Design review: a minibinder for a Burkholderiales universal stress protein

This site on a universal stress protein from Burkholderiales combines a strand's exposed backbone with hydrophobic patches and scattered charges. A binder has to cover the nonpolar surface without leaving polar groups buried and unpaired. Every structure and outcome here is a prediction, and no binding measurements are involved.

Target sequence: MFKHILVPVDGSKTSMLAVSKAAALAKTFGSAVTAVSVIDPYPFTGVGADFVYGQAQYAHAAAAQANAALDAARNAMTEAGVPVSTVVGEGQPVHDGILRAQQSAGADLIVMGSHGRRGLQRLVLGSVTQRVLGAVHVPVLVVRD

Starting binder, 63 residues: MTLISEDDNYYYYQIDDTNLIFAIKKRPDGTFSVAIIVFDDELSPEEIKEIAQLLDDLKELFQ

A model of the two together, with the target as the first chain:
Amino acid sequence: MFKHILVPVDGSKTSMLAVSKAAALAKTFGSAVTAVSVIDPYPFTGVGADFVYGQAQYAHAAAAQANAALDAARNAMTEAGVPVSTVVGEGQPVHDGILRAQQSAGADLIVMGSHGRRGLQRLVLGSVTQRVLGAVHVPVLVVRD
Amino acid sequence: MTLISEDDNYYYYQIDDTNLIFAIKKRPDGTFSVAIIVFDDELSPEEIKEIAQLLDDLKELFQ
């Protein structure tokens, strides 16, 4: 049985679908959940006062967005009666932050959303999802919209 | 379980009588990459049990 599920969240509809599926699975498995929102800690290159000002504004907005996504995930898990922790992760690129969160939490399953194409290409996975699958040594449940 | 597609990376199997897709790739180092793809439908209790059983059966690949 899986003891710890990692759920990457970014506030998108697809990530909230992943939260919903993870809640259902965690109830069945008796698992704890860690929700992670990954931010890019250094999106700008440069120096000077304008760079410092832009970095501070970015950091505030990124943290606010991450915390909003994590709050939504926490509320959903709490309503489902699932033990939950939340983490702001950092990574460049994003999949590195997911990998580090999986290792740090000791998660044995990842449940994540992936935006995909319809029709004959509906099995195509998004680039972040493909990179996570290439890197992790735990199964990944991919929730497609 | 029926093979329905493959690409350069993964073999994709549909789990009979479900919308669940099992994807597997063997990496060059001998480890495995495994995904279960779930679409925007509500998971039935039966589908949750099938996911649980499949993941448990595959657990040894992730030793």

The binder lays its fourth strand along target V140 to R144, with its helix on one side and its other strands and loops on the other. Each round makes one replacement in the binder and is compared with the current lead, initially the starting design.

Round 1. D40R replaces a binder loop aspartate that lies against target L17 and D145 and pairs its backbone with target R144. The variant is predicted to bind far more weakly. The arginine loses these contacts and makes only a backbone hydrogen bond to target K21. A long cation probably fits poorly between K21 and R144, despite the nearby D145.

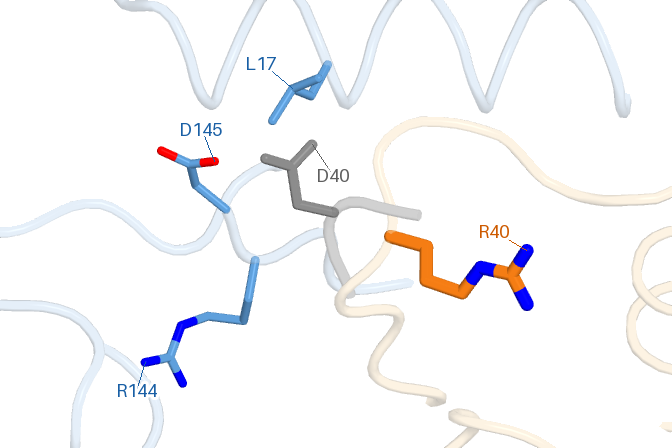
D40R beside target L17, R144 and D145, with the old side chain gray, the new one orange and target residues blue. Each close-up shows one of several predicted models, with close polar atoms joined by dashes; the discussion ignores those that don't recur across predictions.

Round 2. F62V changes a phenylalanine at the end of the binder helix, resting on target H137, V138 and P139. The result is superior by the score and becomes the current lead. Valine gives up P139, keeps the other contacts and adds a backbone hydrogen bond to H137, while binder N9 and Y10 reach target Q130. The smaller side chain may let the helix end settle closer.

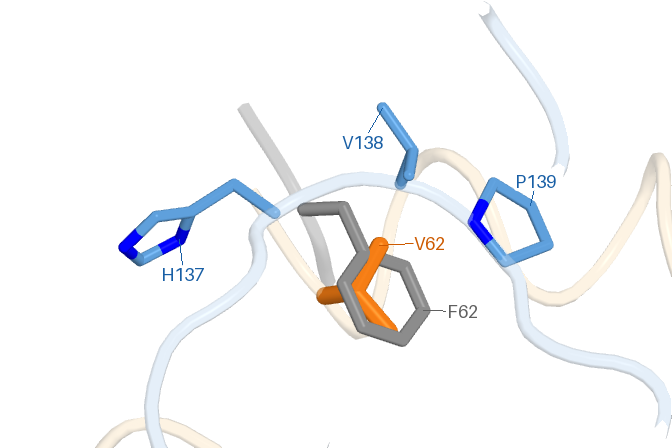
F62V with target H137, V138 and P139, the old binder overlaid on the new pose.

Round 3. Binder Y10, a loop residue covering target Q130 and L133, is the subject of Y10N. Predicted binding is weaker. Asparagine hydrogen-bonds to Q130 but leaves L133, and binder N9 loses its own bond to Q130. A small amide apparently cannot substitute for the ring's hydrophobic cover.

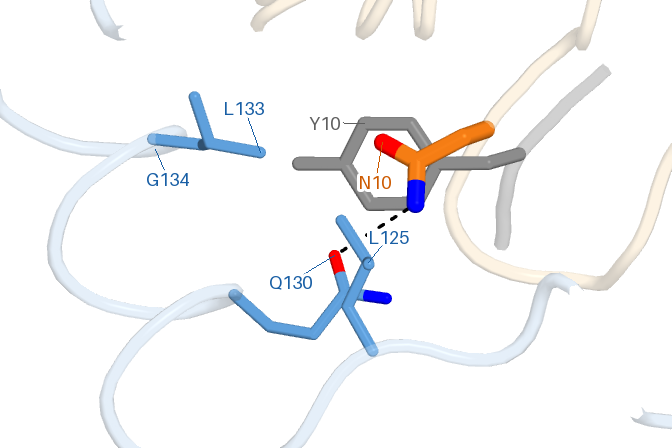
Y10N near target L125, Q130, L133 and G134.

Round 4. I37V shortens a residue in the binder's fourth strand that touches target L125 and R144. The score is essentially level, and I37 stays. Valine keeps R144 and trades L125 for V142, which suggests that either branched hydrophobic residue can serve.

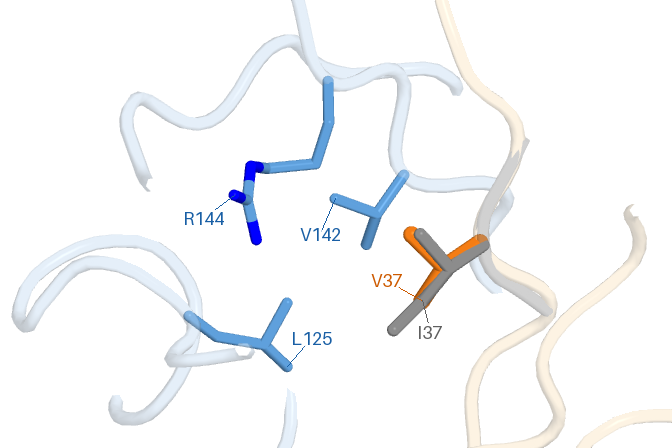
I37V among target L125, V142 and R144.

Round 5. R27K alters the binder's third strand, where arginine hydrogen-bonds to target H137 and to the backbone of L133, G134 and V136. This design is inferior by the score. Lysine contacts only G134. The broad guanidinium group can feed several carbonyls at the end of a target helix, so geometry probably matters beyond charge alone.

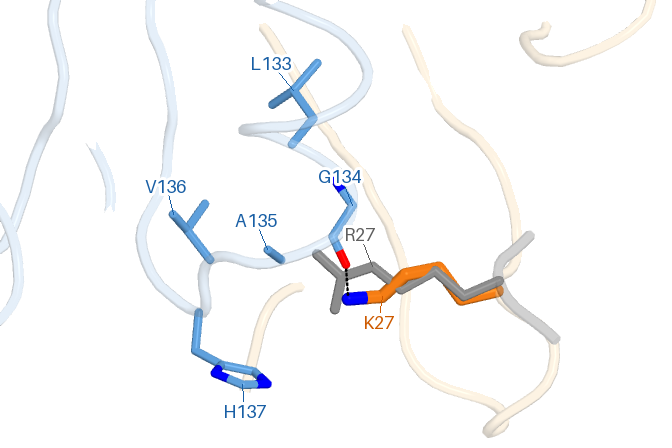
R27K facing target residues L133 through H137.

Round 6. V62I enlarges the binder valine that touches target H137 and V138 and makes a backbone hydrogen bond to H137. The model predicts weaker binding. Isoleucine reaches target P139 but lacks the hydrogen bond, just as phenylalanine did, and binder L58 loses contact with P139. Both larger residues seem to keep the helix end from seating well.

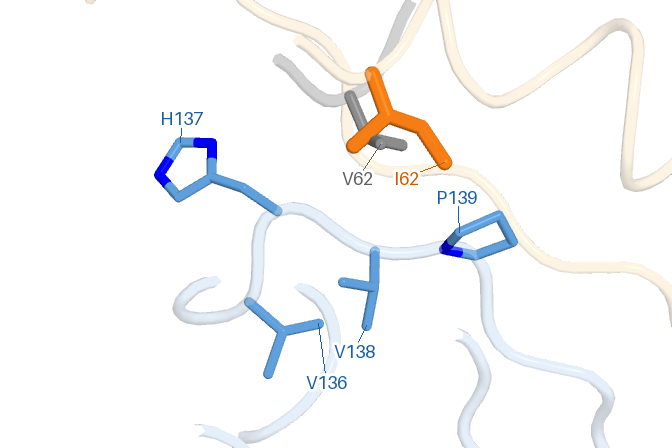
V62I alongside target V136, H137, V138 and P139.

Round 7. K59R replaces a binder helix lysine that hydrogen-bonds to the backbone of target M1 and lies across F2 and P139. Predicted binding is about the same, and the current lead keeps its lysine. Arginine reproduces these contacts, consistent with both residues offering a long aliphatic stem and a donor at the tip.

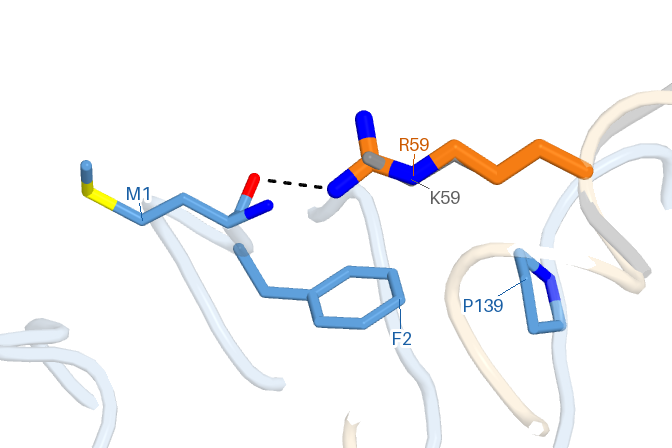
K59R next to target M1, F2 and P139.

Round 8. K59S puts serine in place of that same lysine, which spans target M1, F2 and P139. By the score, the variant is inferior. Serine touches only P139, and binder L58 loses its contact there. The side chain is probably too short to reach M1 or cover F2.

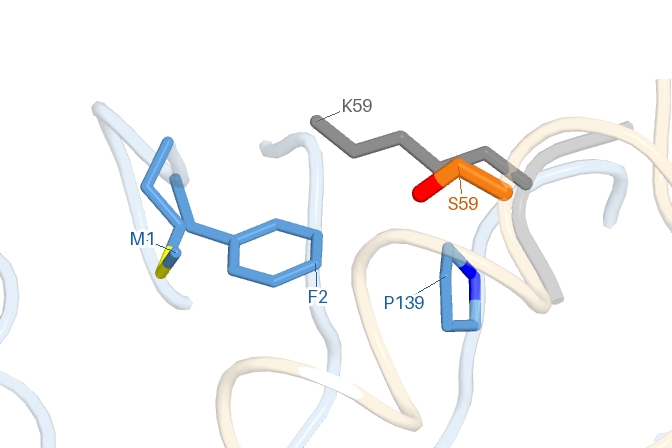
K59S with target M1, F2 and P139.

Round 9. A35E introduces glutamate into the binder's fourth strand, where alanine sits against target L133. The design is far inferior by the score. The model cannot place the binder reliably, so its contacts cannot be read. Forcing a larger, charged group into a snug hydrophobic spot is a plausible cause.

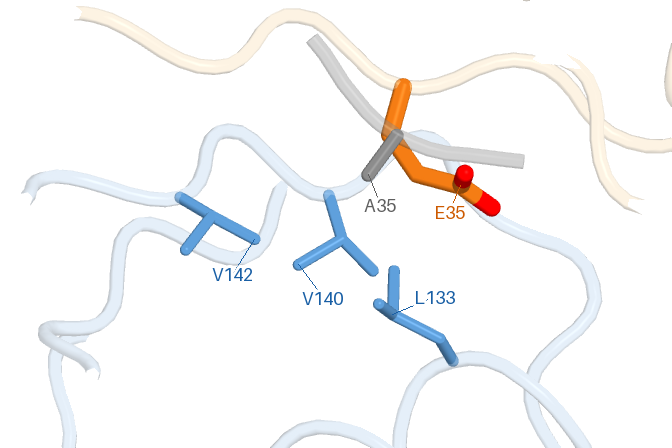
A35E near target L133, V140 and V142.

Round 10. V38D changes a binder strand valine that touches target K21, L141 and V143 and pairs its backbone with V142 and R144. The variant is predicted to bind more weakly. Aspartate preserves the pairing and forms a salt bridge with K21, but loses L141 and V143. The ion pair apparently does not repay the lost hydrophobic packing.

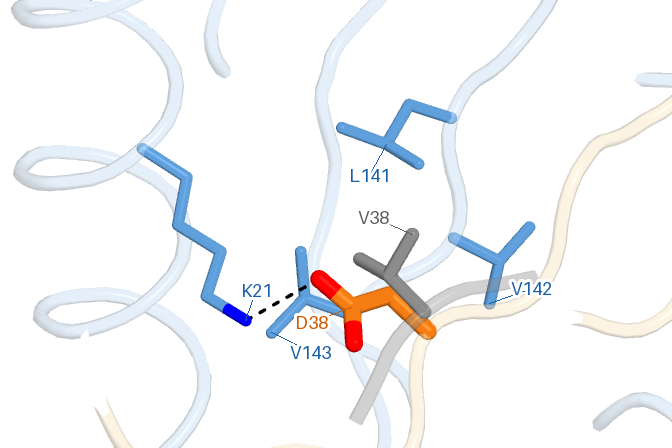
V38D beside target K21, L141, V142 and V143.

Round 11. Binder I36 pairs its backbone with target V140 and V142 and rests on L141, and I36W makes it tryptophan. Computed binding is much weaker. Those contacts all survive, so they do not explain the size of the drop. Binder V38 loses target V143, and binder N9 and Y12 lose Q130 and L125 respectively, hinting that the bulky ring shifts the sheet.

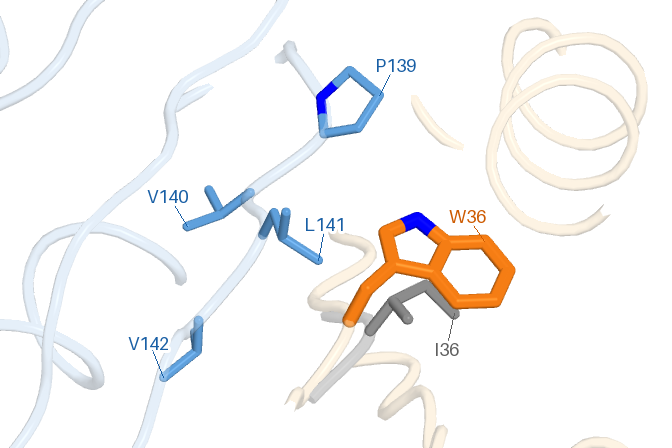
I36W against target P139, V140, L141 and V142.

Round 12. F39G removes a binder loop side chain that leans on target R122 and R144. The design is predicted to bind more tightly and takes over as the current lead. Glycine only grazes target K21, V143 and R144. Binder I37 moves from target L125 to V142, binder I48 gains L25, and binder R27 loses its bond to H137. Less bulk or a freer backbone may improve the neighbors' fit, though the contacts leave the cause uncertain.

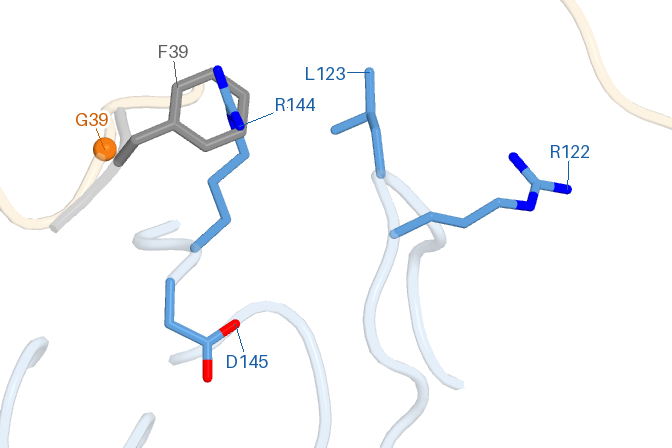
F39G near target R122, L123, R144 and D145.

Round 13. K59R is now applied to the lead carrying G39, whose lysine still engages target M1, F2 and P139. The variant is superior by the score and is carried forward. Arginine makes the same contacts, while farther away binder D7 and Y10 gain hydrogen bonds to target Q130 and binder Y12 reaches V124. Nothing local explains the gain, and given round 7, it may depend on the rest of the design.

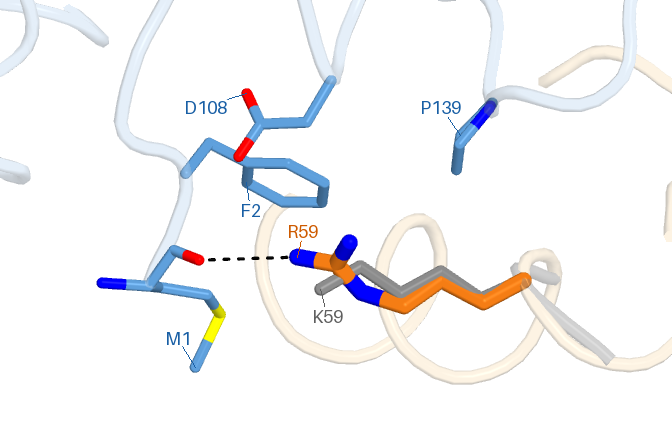
K59R with target M1, F2, D108 and P139.

Round 14. S33D replaces a serine in the binder's fourth strand that touches target L133 and hydrogen-bonds to its backbone. Predicted binding falls sharply. Aspartate still touches L133 but loses the bond, and binder D7 and Y10 lose theirs to target Q130. A carboxylate cannot donate to a backbone carbonyl and probably repels it.

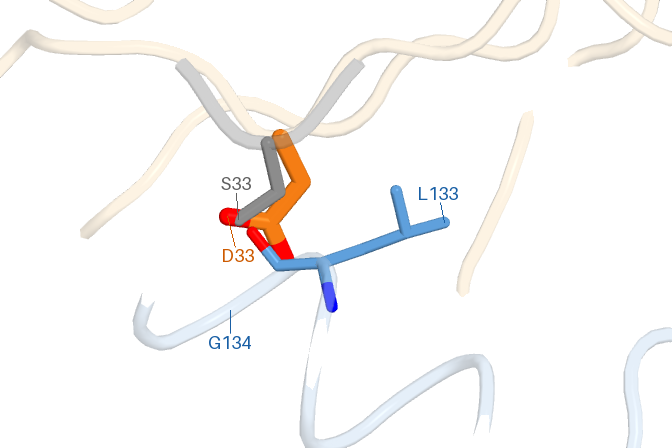
S33D facing target L133 and G134.

Round 15. P45Q changes a binder helix proline that has no consistent contact with the target. The score hardly moves, so proline is retained. Glutamine just brushes target T28, and the position seems too peripheral to contribute much.

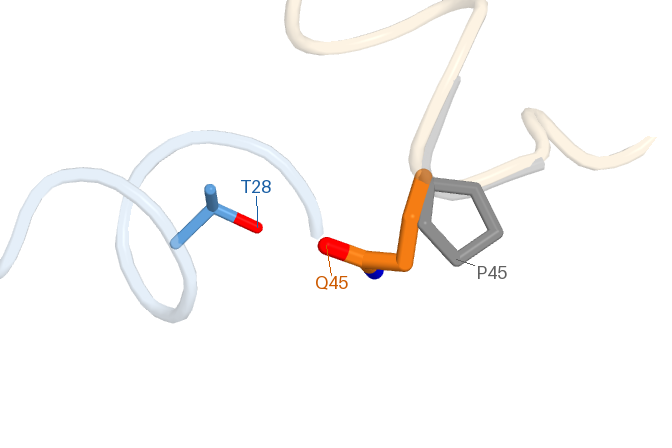
P45Q near target T28.

Round 16. L55I alters a binder helix leucine nestled among target F2, L109, P139 and L141. The replacement is inferior by the score. Isoleucine loses L141, and the bonds from binder D7 and Y10 to target Q130 disappear, although the helix gains some contacts elsewhere. Branching nearer the backbone probably suits both this pocket and the helix less well.

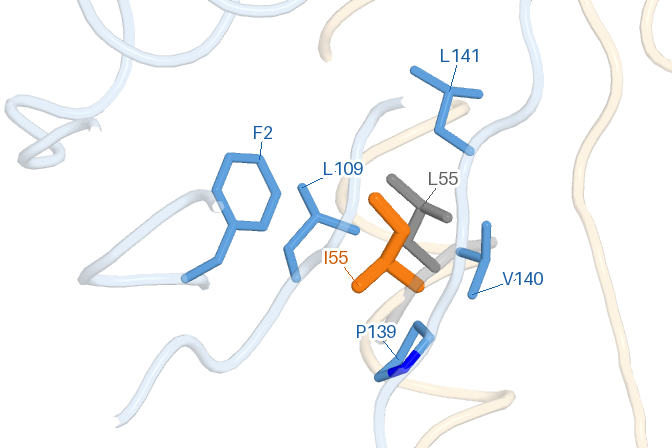
L55I among target F2, L109, P139, V140 and L141.

The best design is the lead from round 13, carrying F39G, K59R and F62V. It is far superior to the start by the score, and its interface is predicted with confidence.

Final binder: MTLISEDDNYYYYQIDDTNLIFAIKKRPDGTFSVAIIVGDDELSPEEIKEIAQLLDDLRELVQ

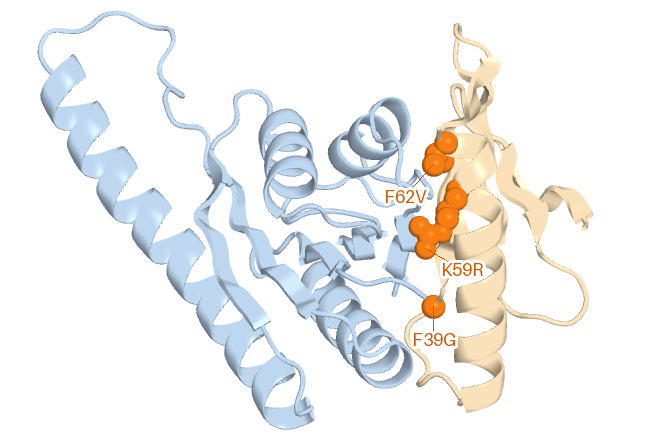
The final complex, with the target pale blue, the binder pale orange and the changed side chains as orange spheres.

For this target, the predictions favor a binder strand paired with target V140, V142 and R144, with moderately sized hydrophobic residues at binder positions 36 to 38. Around target L133, they favor binder A35, the ring of Y10, and donors to the target backbone at S33 and R27. In the binder loop, they prefer glycine to phenylalanine at 39 and aspartate to arginine at 40. The binder helix does best with leucine at 55 in the pocket by target F2 and L141, a long basic residue at 59 reaching target M1, and a compact valine at 62 beside target H137. They argue against acidic residues at binder 33, 35 and 38, extra bulk at 36 and 62, and shorter side chains at 10, 27 and 59.